# Substitutions in a nanobody against an Acinetobacter ankyrin repeat domain-containing protein

Target, an ankyrin repeat domain-containing protein from Acinetobacter: MKLLNLNMGIITSDSIKNPLFTAIYRGNLDIVKILIKHGVNYRVAYTGDYAENLDAEAFALERGEREIANYLHSLKKQDHLL

Starting nanobody (numbered sequentially, without an antibody numbering scheme): EVQLVESGGGTVQPGGSLRLSCEVSGTGFSIALMGWDRQAPGKQRELVATIQRSGGTKYADSVKGRFAISRDKDKNTVYLEMNNLKPEDTAVYYCDVHYRYSGSSDFHQSWGQGTQVTVSS

Co-folded model of the target and the binder:
């Protein structure tokens, strides 16, 4: 496992410390759901040399974690309705 | 608006091969993830394969080693090479993309109309 791959190296010393991004990096939907239930802000976004406005959904998509990305997307839609 | 056109489906015998293509058209958006889903009669739609912007790929266990996803670097076209096809692979195959427009944090997901793949003796 590479802790810092090229997709993460410049945007992300701060994002690597973000527990939601760590859970996404490891592909762990169960942990993602736990973090969200406990109020972690899924709209925090990072910008670096390889990414602009990289929030959790964007990161999940860039990692190919489609199930996690769809879950996060659904949370954004629920917020819109409220 | 993003538009997707799938092609390449058909009927083949078990053990045969097909190559699916999907052309994604439109302007002003950035694609984060491309992929293929399939839906067999009476079953839930399932993920078959994805390809990341970086070129990384993921596959469903049921197709691993038999299917290969790829993309054309010069255009928004994604392919699915399907080899050693089995009756269980019979389904409508959908190309899908996750994308967002410049300056937006909102992602969209779009699918094409689908292309039928039938594997029968």
């Amino acid at each position: 496992m590479k802790l810092l791959n090229l997709n993460m190296g410049i945007i992300t010393s701060d994002s690597i410390k973000n527990p939601l991004f760590t859970a996404i990096y490891r592909g762990n939907l169960d942990i993602v759901k736990i973090l969200i239930k406990h109020g972690v802000n899924y709209r925090v976004a990072y910008t670096g040399d390889y990414a602009e406005n990289l929030d959790a959904e964007a990161f999940a998509l860039e990692r190919g974690e489609r199930e996690i990305a769809n879950y996060l997307h659904s949370l954004k839609k629920q917020d819109h309705l409220l | 608006e993003v538009q997707l056109v799938e092609s390449g489906g058909g009927t083949v015998q078990p053990g045969g091969s097909l190559r699916l293509s999907c052309e994604v058209s439109g302007t002003g958006f950035s694609i984060a993830l491309m992929g293929w889903d399939r839906q067999a009669p009476g079953k839930q739609r399932e993920l078959v394969a994805t390809i990341q912007r970086s070129g990384g790929t993921k596959y469903a266990d049921s197709v691993k080693g038999r299917f290969a996803i790829s993309r054309d670097k010069d255009k928004n076209t994604v392919y699915l090479e399907m080899n050693n096809l089995k009756p269980e692979d019979t389904a409508v195959y959908y190309c899908d993309v996750h994308y967002r427009y410049s300056g937006s944090s909102d992602f969209h997901q779009s699918w094409g109309q689908g292309t039928q793949v039938t594997v029968s003796s």

All structures and binding outcomes here were computed from models of the complex, and none was measured.

## Variant 1: R53Y

R53Y was predicted to make binding far weaker than in the starting design. The binder's Arg53, in CDR2, had formed a salt bridge with Glu62 on a target helix. With tyrosine there, the nanobody could not be placed reliably on the target. Tyrosine lacks arginine's positive charge and flexible reach, so losing the ion pair was a likely cause.

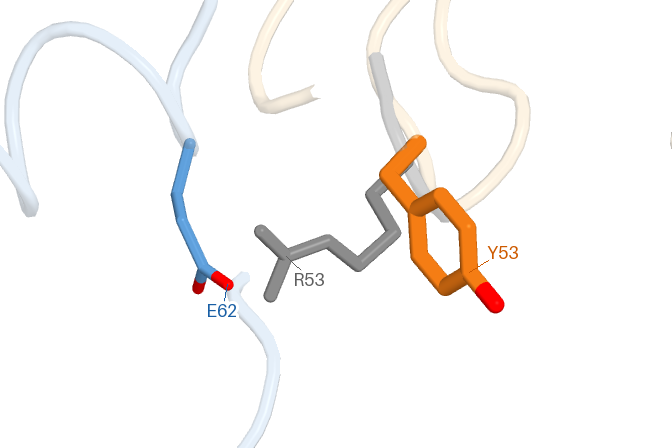
R53Y beside target Glu62, with the old side chain in gray, the new one in orange and the target in blue. In every panel, a dashed line is a polar contact in that particular model; the description keeps to bonds found in a majority of the models.

## Variant 2: D96L and S104R

With D96L and S104R, the modelled grip on the target loosened greatly. In CDR3, Asp96 had made a salt bridge with target Arg66, while Ser104 had only grazed target Asn53. The variant had no dependable docked position. Leucine cannot offer arginine a polar partner, which made it the more obvious suspect, but this pair did not separate the two effects.

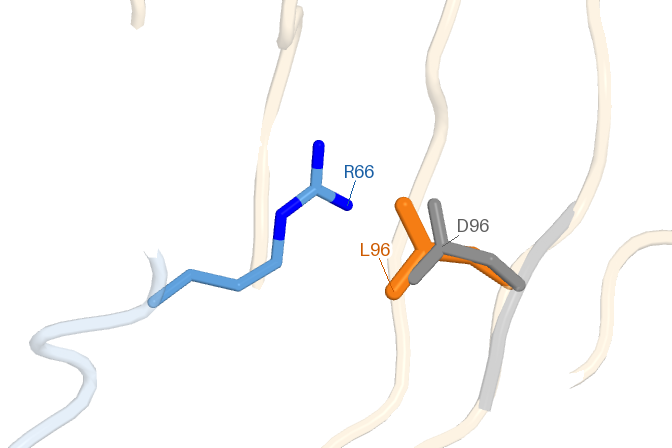
D96L near target Arg66, with the variant laid onto the earlier design's pose.

## Variant 3: L33N and R53H

Relative to the starting design, L33N and R53H made the nanobody a much poorer predicted binder. Leu33 in CDR1 had rested against the target's Leu61, Gly64 and Arg66, and the binder's Arg53 had paired with target Glu62. No trustworthy complex emerged. Asparagine is polar and histidine is short and mostly neutral, so either the nonpolar contact or the charge pair could have been the costly loss.

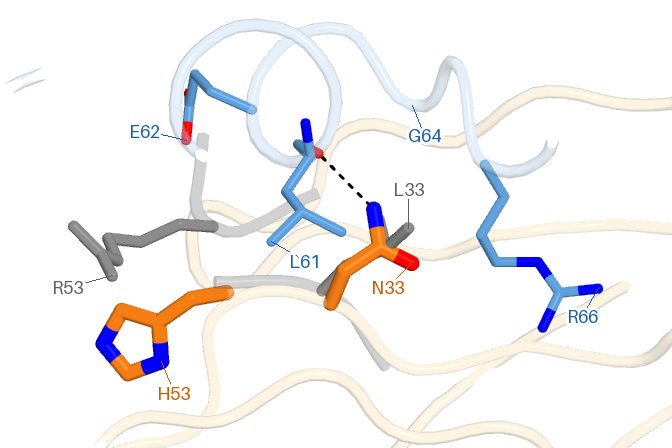
L33N and R53H with target Leu61, Glu62, Gly64 and Arg66.

## Variant 4: A32S and Q109N

Carrying A32S and Q109N, the binder was improved in predicted binding over the starting design. Ala32 in CDR1 had lain against target Leu61. Serine kept that contact and added a hydrogen bond to target Glu62, as a small side chain with a hydroxyl can. In CDR3, Gln109 had brushed target Arg66 and Asn70, whereas the shorter asparagine made no lasting contact.

The new hydrogen bond was a plausible contributor, although neither substitution was tested alone. Both were carried forward in the new best design so far.

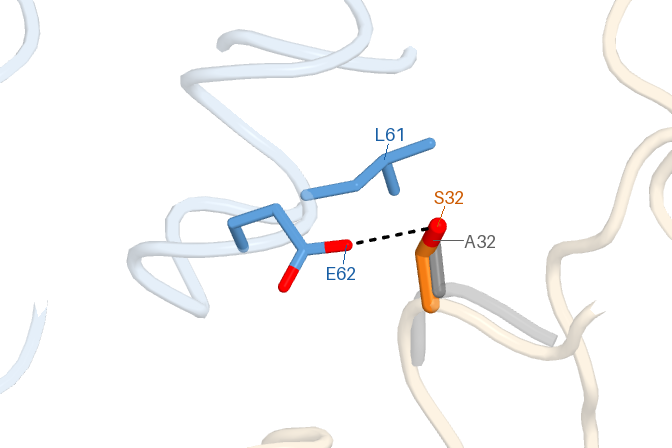
A32S with target Leu61 and Glu62.

## Variant 5: R53N and S105N

R53N and S105N together made computed binding far weaker than in the best design so far. The binder's Arg53 had lain along target Glu62 and formed a salt bridge with it, while Ser105 in CDR3 had only skimmed target Asn53 and Lys76. The variant's placement was uncertain. Removing the positive charge fitted the result of R53Y, though S105N may also have contributed.

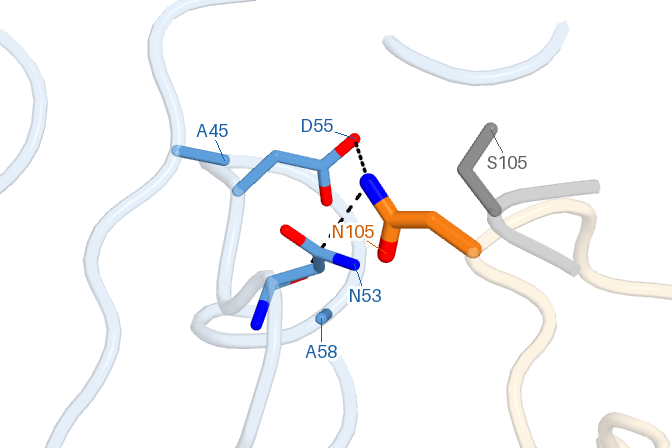
S105N with target Ala45, Asn53, Asp55 and Ala58.

## Variant 6: S32A and S105R

With S32A and S105R, the predicted grip neither tightened nor loosened appreciably. Returning binder position 32 to alanine kept the contact with target Leu61 but removed the hydrogen bond to Glu62. The binder's Arg105 reached further than serine had, hydrogen bonding to the backbone of target Arg43 and to target Asn53, against which it also rested. A gain may have offset a loss, or both may have mattered little. Neither substitution was kept.

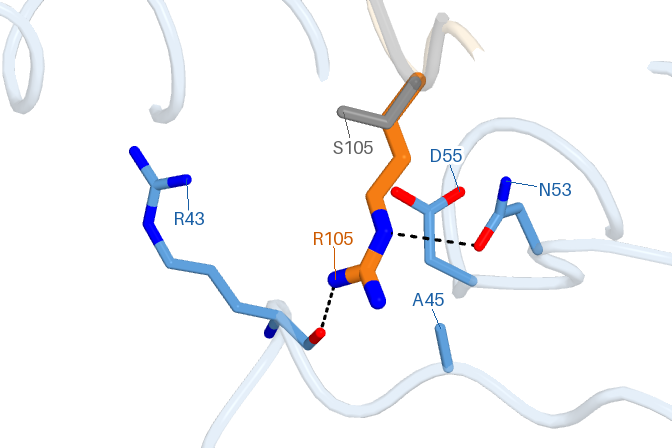
S105R with target Arg43, Ala45, Asn53 and Asp55.

## Variant 7: S102L

Relative to the best design so far, S102L made the nanobody a poorer binder in the prediction. This CDR3 position had no persistent contact with the target as either serine or leucine, so the contacts did not explain the decline. Serine was retained.

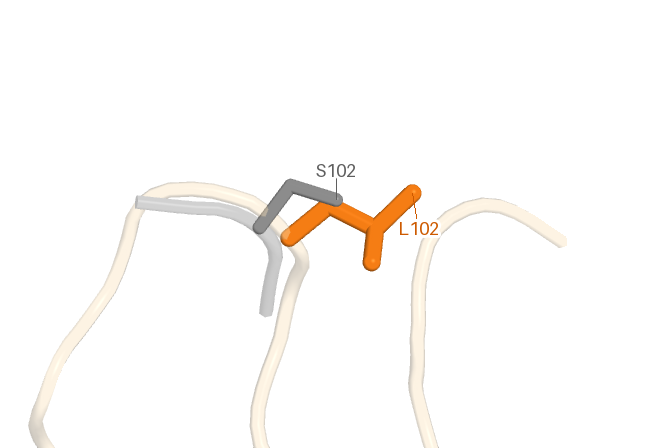
S102L, with no target residue close enough to be drawn.

## Variant 8: S32P and S54D

Carrying S32P and S54D, the binder was improved in modelled binding over the best design so far. At binder position 32, proline gave up serine's hydrogen bond but sat against both Leu61 and Glu62 of the target. In CDR2, Ser54 had grazed target Asn7, and aspartate grazed Leu6 and Asn7. The binder's Gln52 also moved its hydrogen bond from the backbone of target Arg63 to that of Glu62.

Proline's compact ring may have fitted the helix surface and stiffened CDR1, but its share could not be separated from that of Asp54. Both substitutions were carried forward.

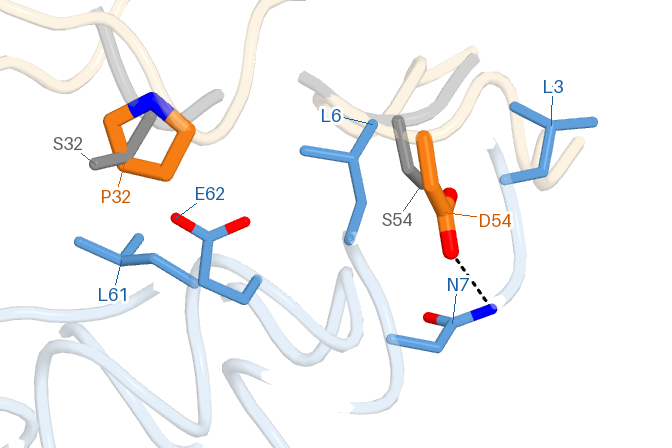
S32P and S54D with target Leu3, Leu6, Asn7, Leu61 and Glu62.

## Variant 9: D96N

D96N made predicted binding stronger than in the best design so far. The salt bridge from the binder's Asp96 to target Arg66 became a hydrogen bond from Asn96, a side chain of nearly the same shape.

The binder's framework residue Asp37 also formed a salt bridge with Arg66. A second negative charge may therefore have added little while being costly to remove from water, whereas a neutral amide could still accept a hydrogen bond. This variant became the best design so far.

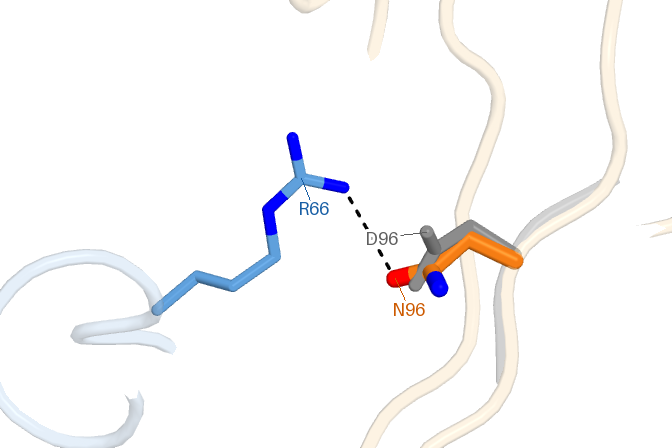
D96N with target Arg66.

## Variant 10: L33V and S104K

The modelled grip of the variant with L33V and S104K loosened greatly. The binder's Leu33 had spanned target Leu61, Gly64 and Arg66, and its Ser104 had made only glancing contact with target Asn53. No reliable complex was obtained. Valine is nonpolar but shorter, and may have failed to fill leucine's space. The added lysine could not be ruled out as a cause.

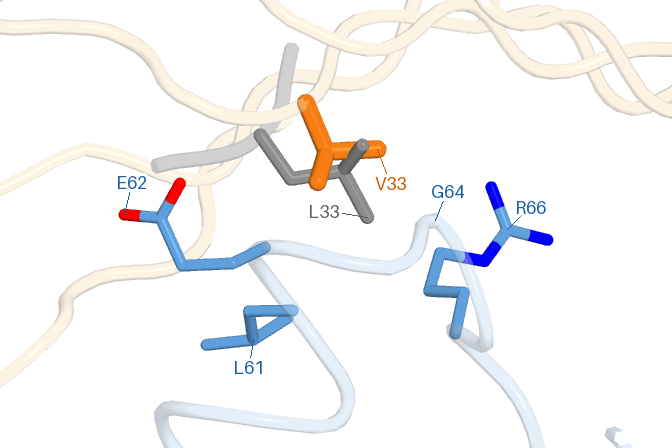
L33V with target Leu61, Glu62, Gly64 and Arg66.

## Variant 11: L33F

Relative to the best design so far, L33F alone made the nanobody a much poorer predicted binder. Where the binder's Leu33 had nestled against target Leu61, Gly64 and Arg66, phenylalanine left the docking unresolved. Both side chains are hydrophobic, so shape probably mattered, with the broad, rigid ring unable to fit where leucine had.

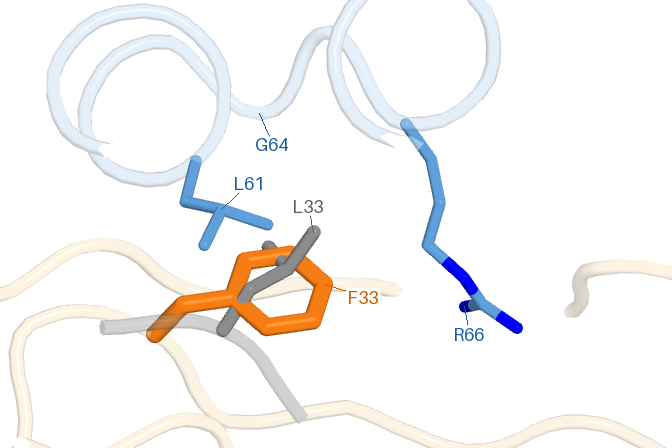
L33F with target Leu61, Gly64 and Arg66.

## Variant 12: N96L

Carrying N96L, the binder was severely impaired in computed binding. Its Asn96 had hydrogen bonded to target Arg66, and with leucine no convincing arrangement was found. Leucine is similar in size but cannot accept a hydrogen bond. Together with D96N, this suggested that the position needed a polar partner for Arg66, though not necessarily a charged one.

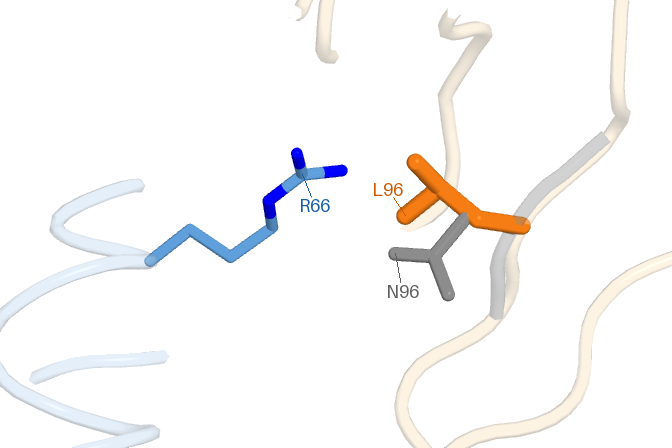
N96L near target Arg66, with the variant laid onto the earlier design's pose.

## Variant 13: P32V and S105Q

P32V and S105Q made predicted binding weaker than in the best design so far. The binder's Val32 touched target Leu61 and Glu62, as proline had. Its Ser105 had by now been making a backbone hydrogen bond to target Lys76, whereas Gln105 leaned on target Asn53 and hydrogen bonded to it.

Elsewhere in CDR3, His98 gained a hydrogen bond to target Asn70, but Arg100 lost its bonds to the backbone of target Glu52 and Asn53. That loss may have outweighed the new contacts, though it could not be assigned to either substitution.

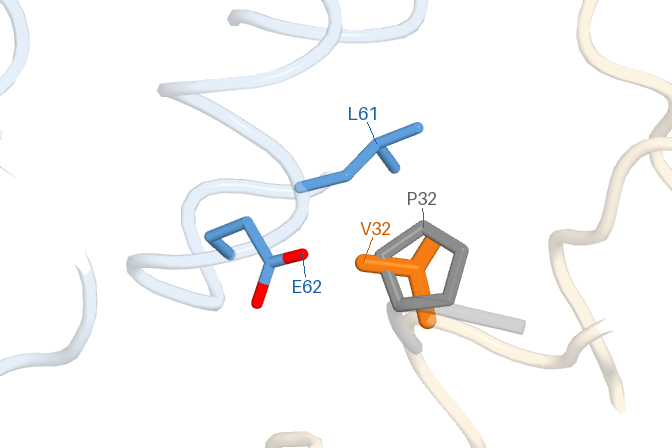
P32V with target Leu61 and Glu62.

## Variant 14: L33F and Q52L

With L33F and Q52L, the predicted grip loosened sharply. Besides disturbing the binder's Leu33, the pair removed Gln52 in CDR2, which had lain across target Glu62, Arg63 and Gly64 and hydrogen bonded to the Glu62 backbone. The variant could not be docked with confidence. Leucine cannot make that bond, but L33F had been very damaging alone, so the cost of Q52L remained unknown.

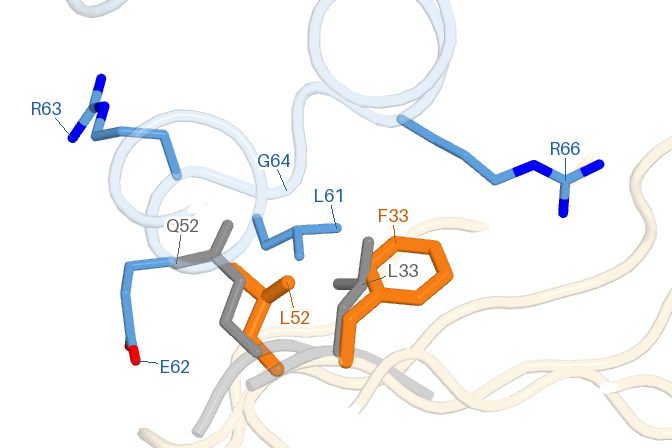
Q52L and L33F with target Leu61, Glu62, Arg63, Gly64 and Arg66.

## Variant 15: K58Y and R100Y

Relative to the best design so far, K58Y and R100Y made the nanobody a much poorer binder in the model. Its Lys58, in CDR2, had rested on target Gly64, and its Arg100 had hydrogen bonded to the loop backbone at target Glu52 and Asn53. No dependable placement remained. Both substitutions replaced a flexible, positive side chain with an aromatic one near acidic target residues, and either could have been responsible.

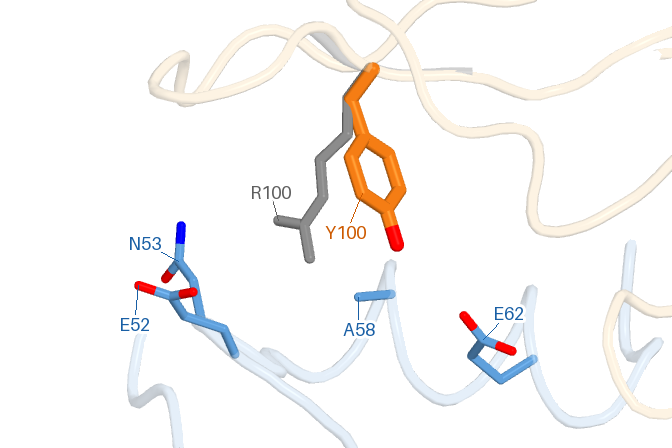
R100Y with target Glu52, Asn53, Ala58 and Glu62, with the variant laid onto the earlier design's pose.

## Variant 16: L33V and S105N

Carrying L33V and S105N, the binder was greatly impaired in predicted binding. Its Leu33 had contacted target Leu61, Gly64 and Arg66, and its Ser105 had made the backbone hydrogen bond to target Lys76. The model gave no clear binding position. Valine again appeared a poor substitute for leucine, but S105N had also featured in an earlier large decline, and neither was tested alone.

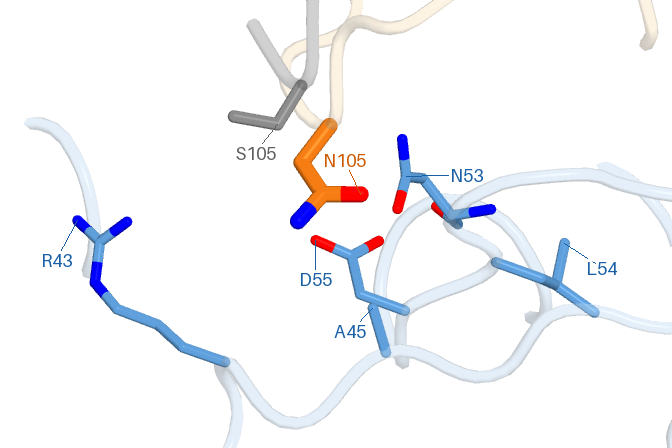
S105N with target Arg43, Ala45, Asn53, Leu54 and Asp55.

## Variant 17: P32M and R100Q

P32M and R100Q made computed binding far weaker than in the best design so far. The binder's Met32 still lay against target Leu61 and Glu62. Its Gln100, however, made no sustained contact where arginine had bonded to the backbone of target Glu52 and Asn53. The shorter, neutral side chain probably could not hold that loop, although methionine's bulk or the loss of proline's rigidity may have added to the decline.

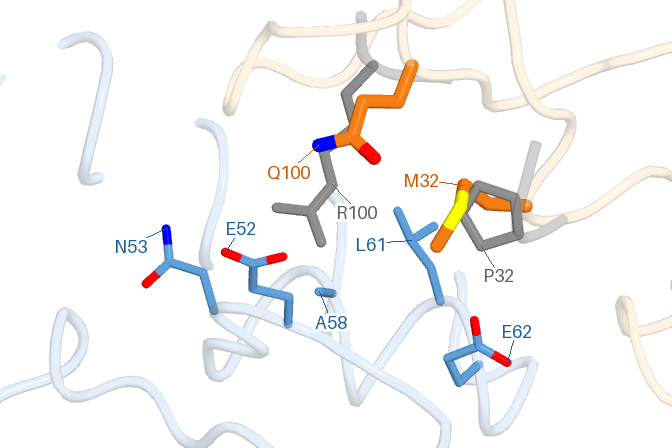
P32M and R100Q with target Glu52, Asn53, Ala58, Leu61 and Glu62.

## Variant 18: L33F and F107K

The modelled grip of the variant with L33F and F107K loosened greatly. Phe107 in CDR3 had covered Glu57, Ala58 and Leu61 on a target helix, and the binder's Leu33 had met the same Leu61. The complex could not be modelled reliably. Lysine lacks the flat, nonpolar face suited to this patch, but L33F was enough by itself to account for such a result.

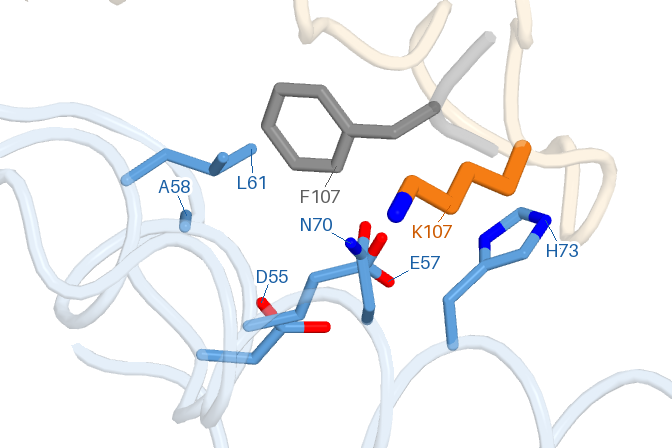
F107K with target Asp55, Glu57, Ala58, Leu61, Asn70 and His73, with the variant laid onto the earlier design's pose.

## The final design

Variant 9 was the best overall, carrying A32P, S54D, D96N and Q109N relative to the start. It was predicted to bind far better than the starting nanobody, and its interface was modelled with confidence.

Final sequence: EVQLVESGGGTVQPGGSLRLSCEVSGTGFSIPLMGWDRQAPGKQRELVATIQRDGGTKYADSVKGRFAISRDKDKNTVYLEMNNLKPEDTAVYYCNVHYRYSGSSDFHNSWGQGTQVTVSS

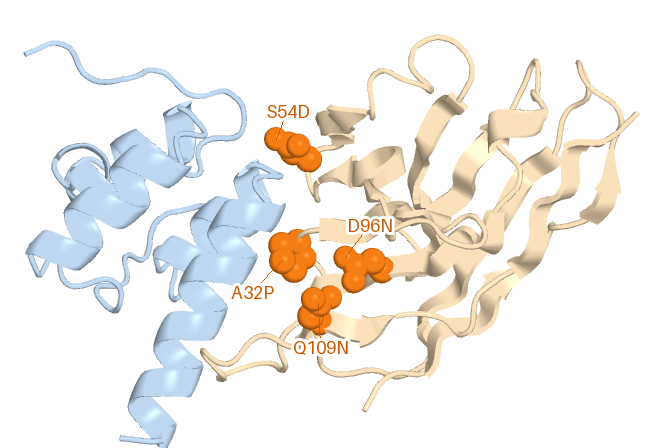
The whole final complex, with the target in pale blue, the binder in pale orange and the side chains that differ from the start as orange spheres.

## What this target wants from a binder

The predictions favored nonpolar cover for target Leu61, supplied by the binder's Pro32, Leu33 and Phe107 with help from His98. Leucine was the preferred residue at binder position 33: phenylalanine alone was very damaging, and valine and asparagine appeared only in much poorer pairs. Position 32 accepted several compact side chains, with proline in the best combination.

Around this patch, the models favored specific polar partners. Target Arg66 was best served by a salt bridge from the binder's Asp37 and a neutral hydrogen bond from its Asn96. Target Glu62 was met by the binder's Arg53 at its side chain and by Gln52 at its backbone, while the binder's Lys58 rested on target Gly64. The binder's Arg100 held the backbone of the target's Glu52 and Asn53, and its Ser105 made a backbone hydrogen bond to target Lys76.

The predictions argued against reshaping the binder's Leu33, placing leucine at its positions 96 or 102, or giving up its Arg53. They also argued against replacing Arg100, though that evidence came only from paired substitutions. New contacts from binder position 105 came with no net predicted gain, so the models favored keeping the central contacts and making small changes around them.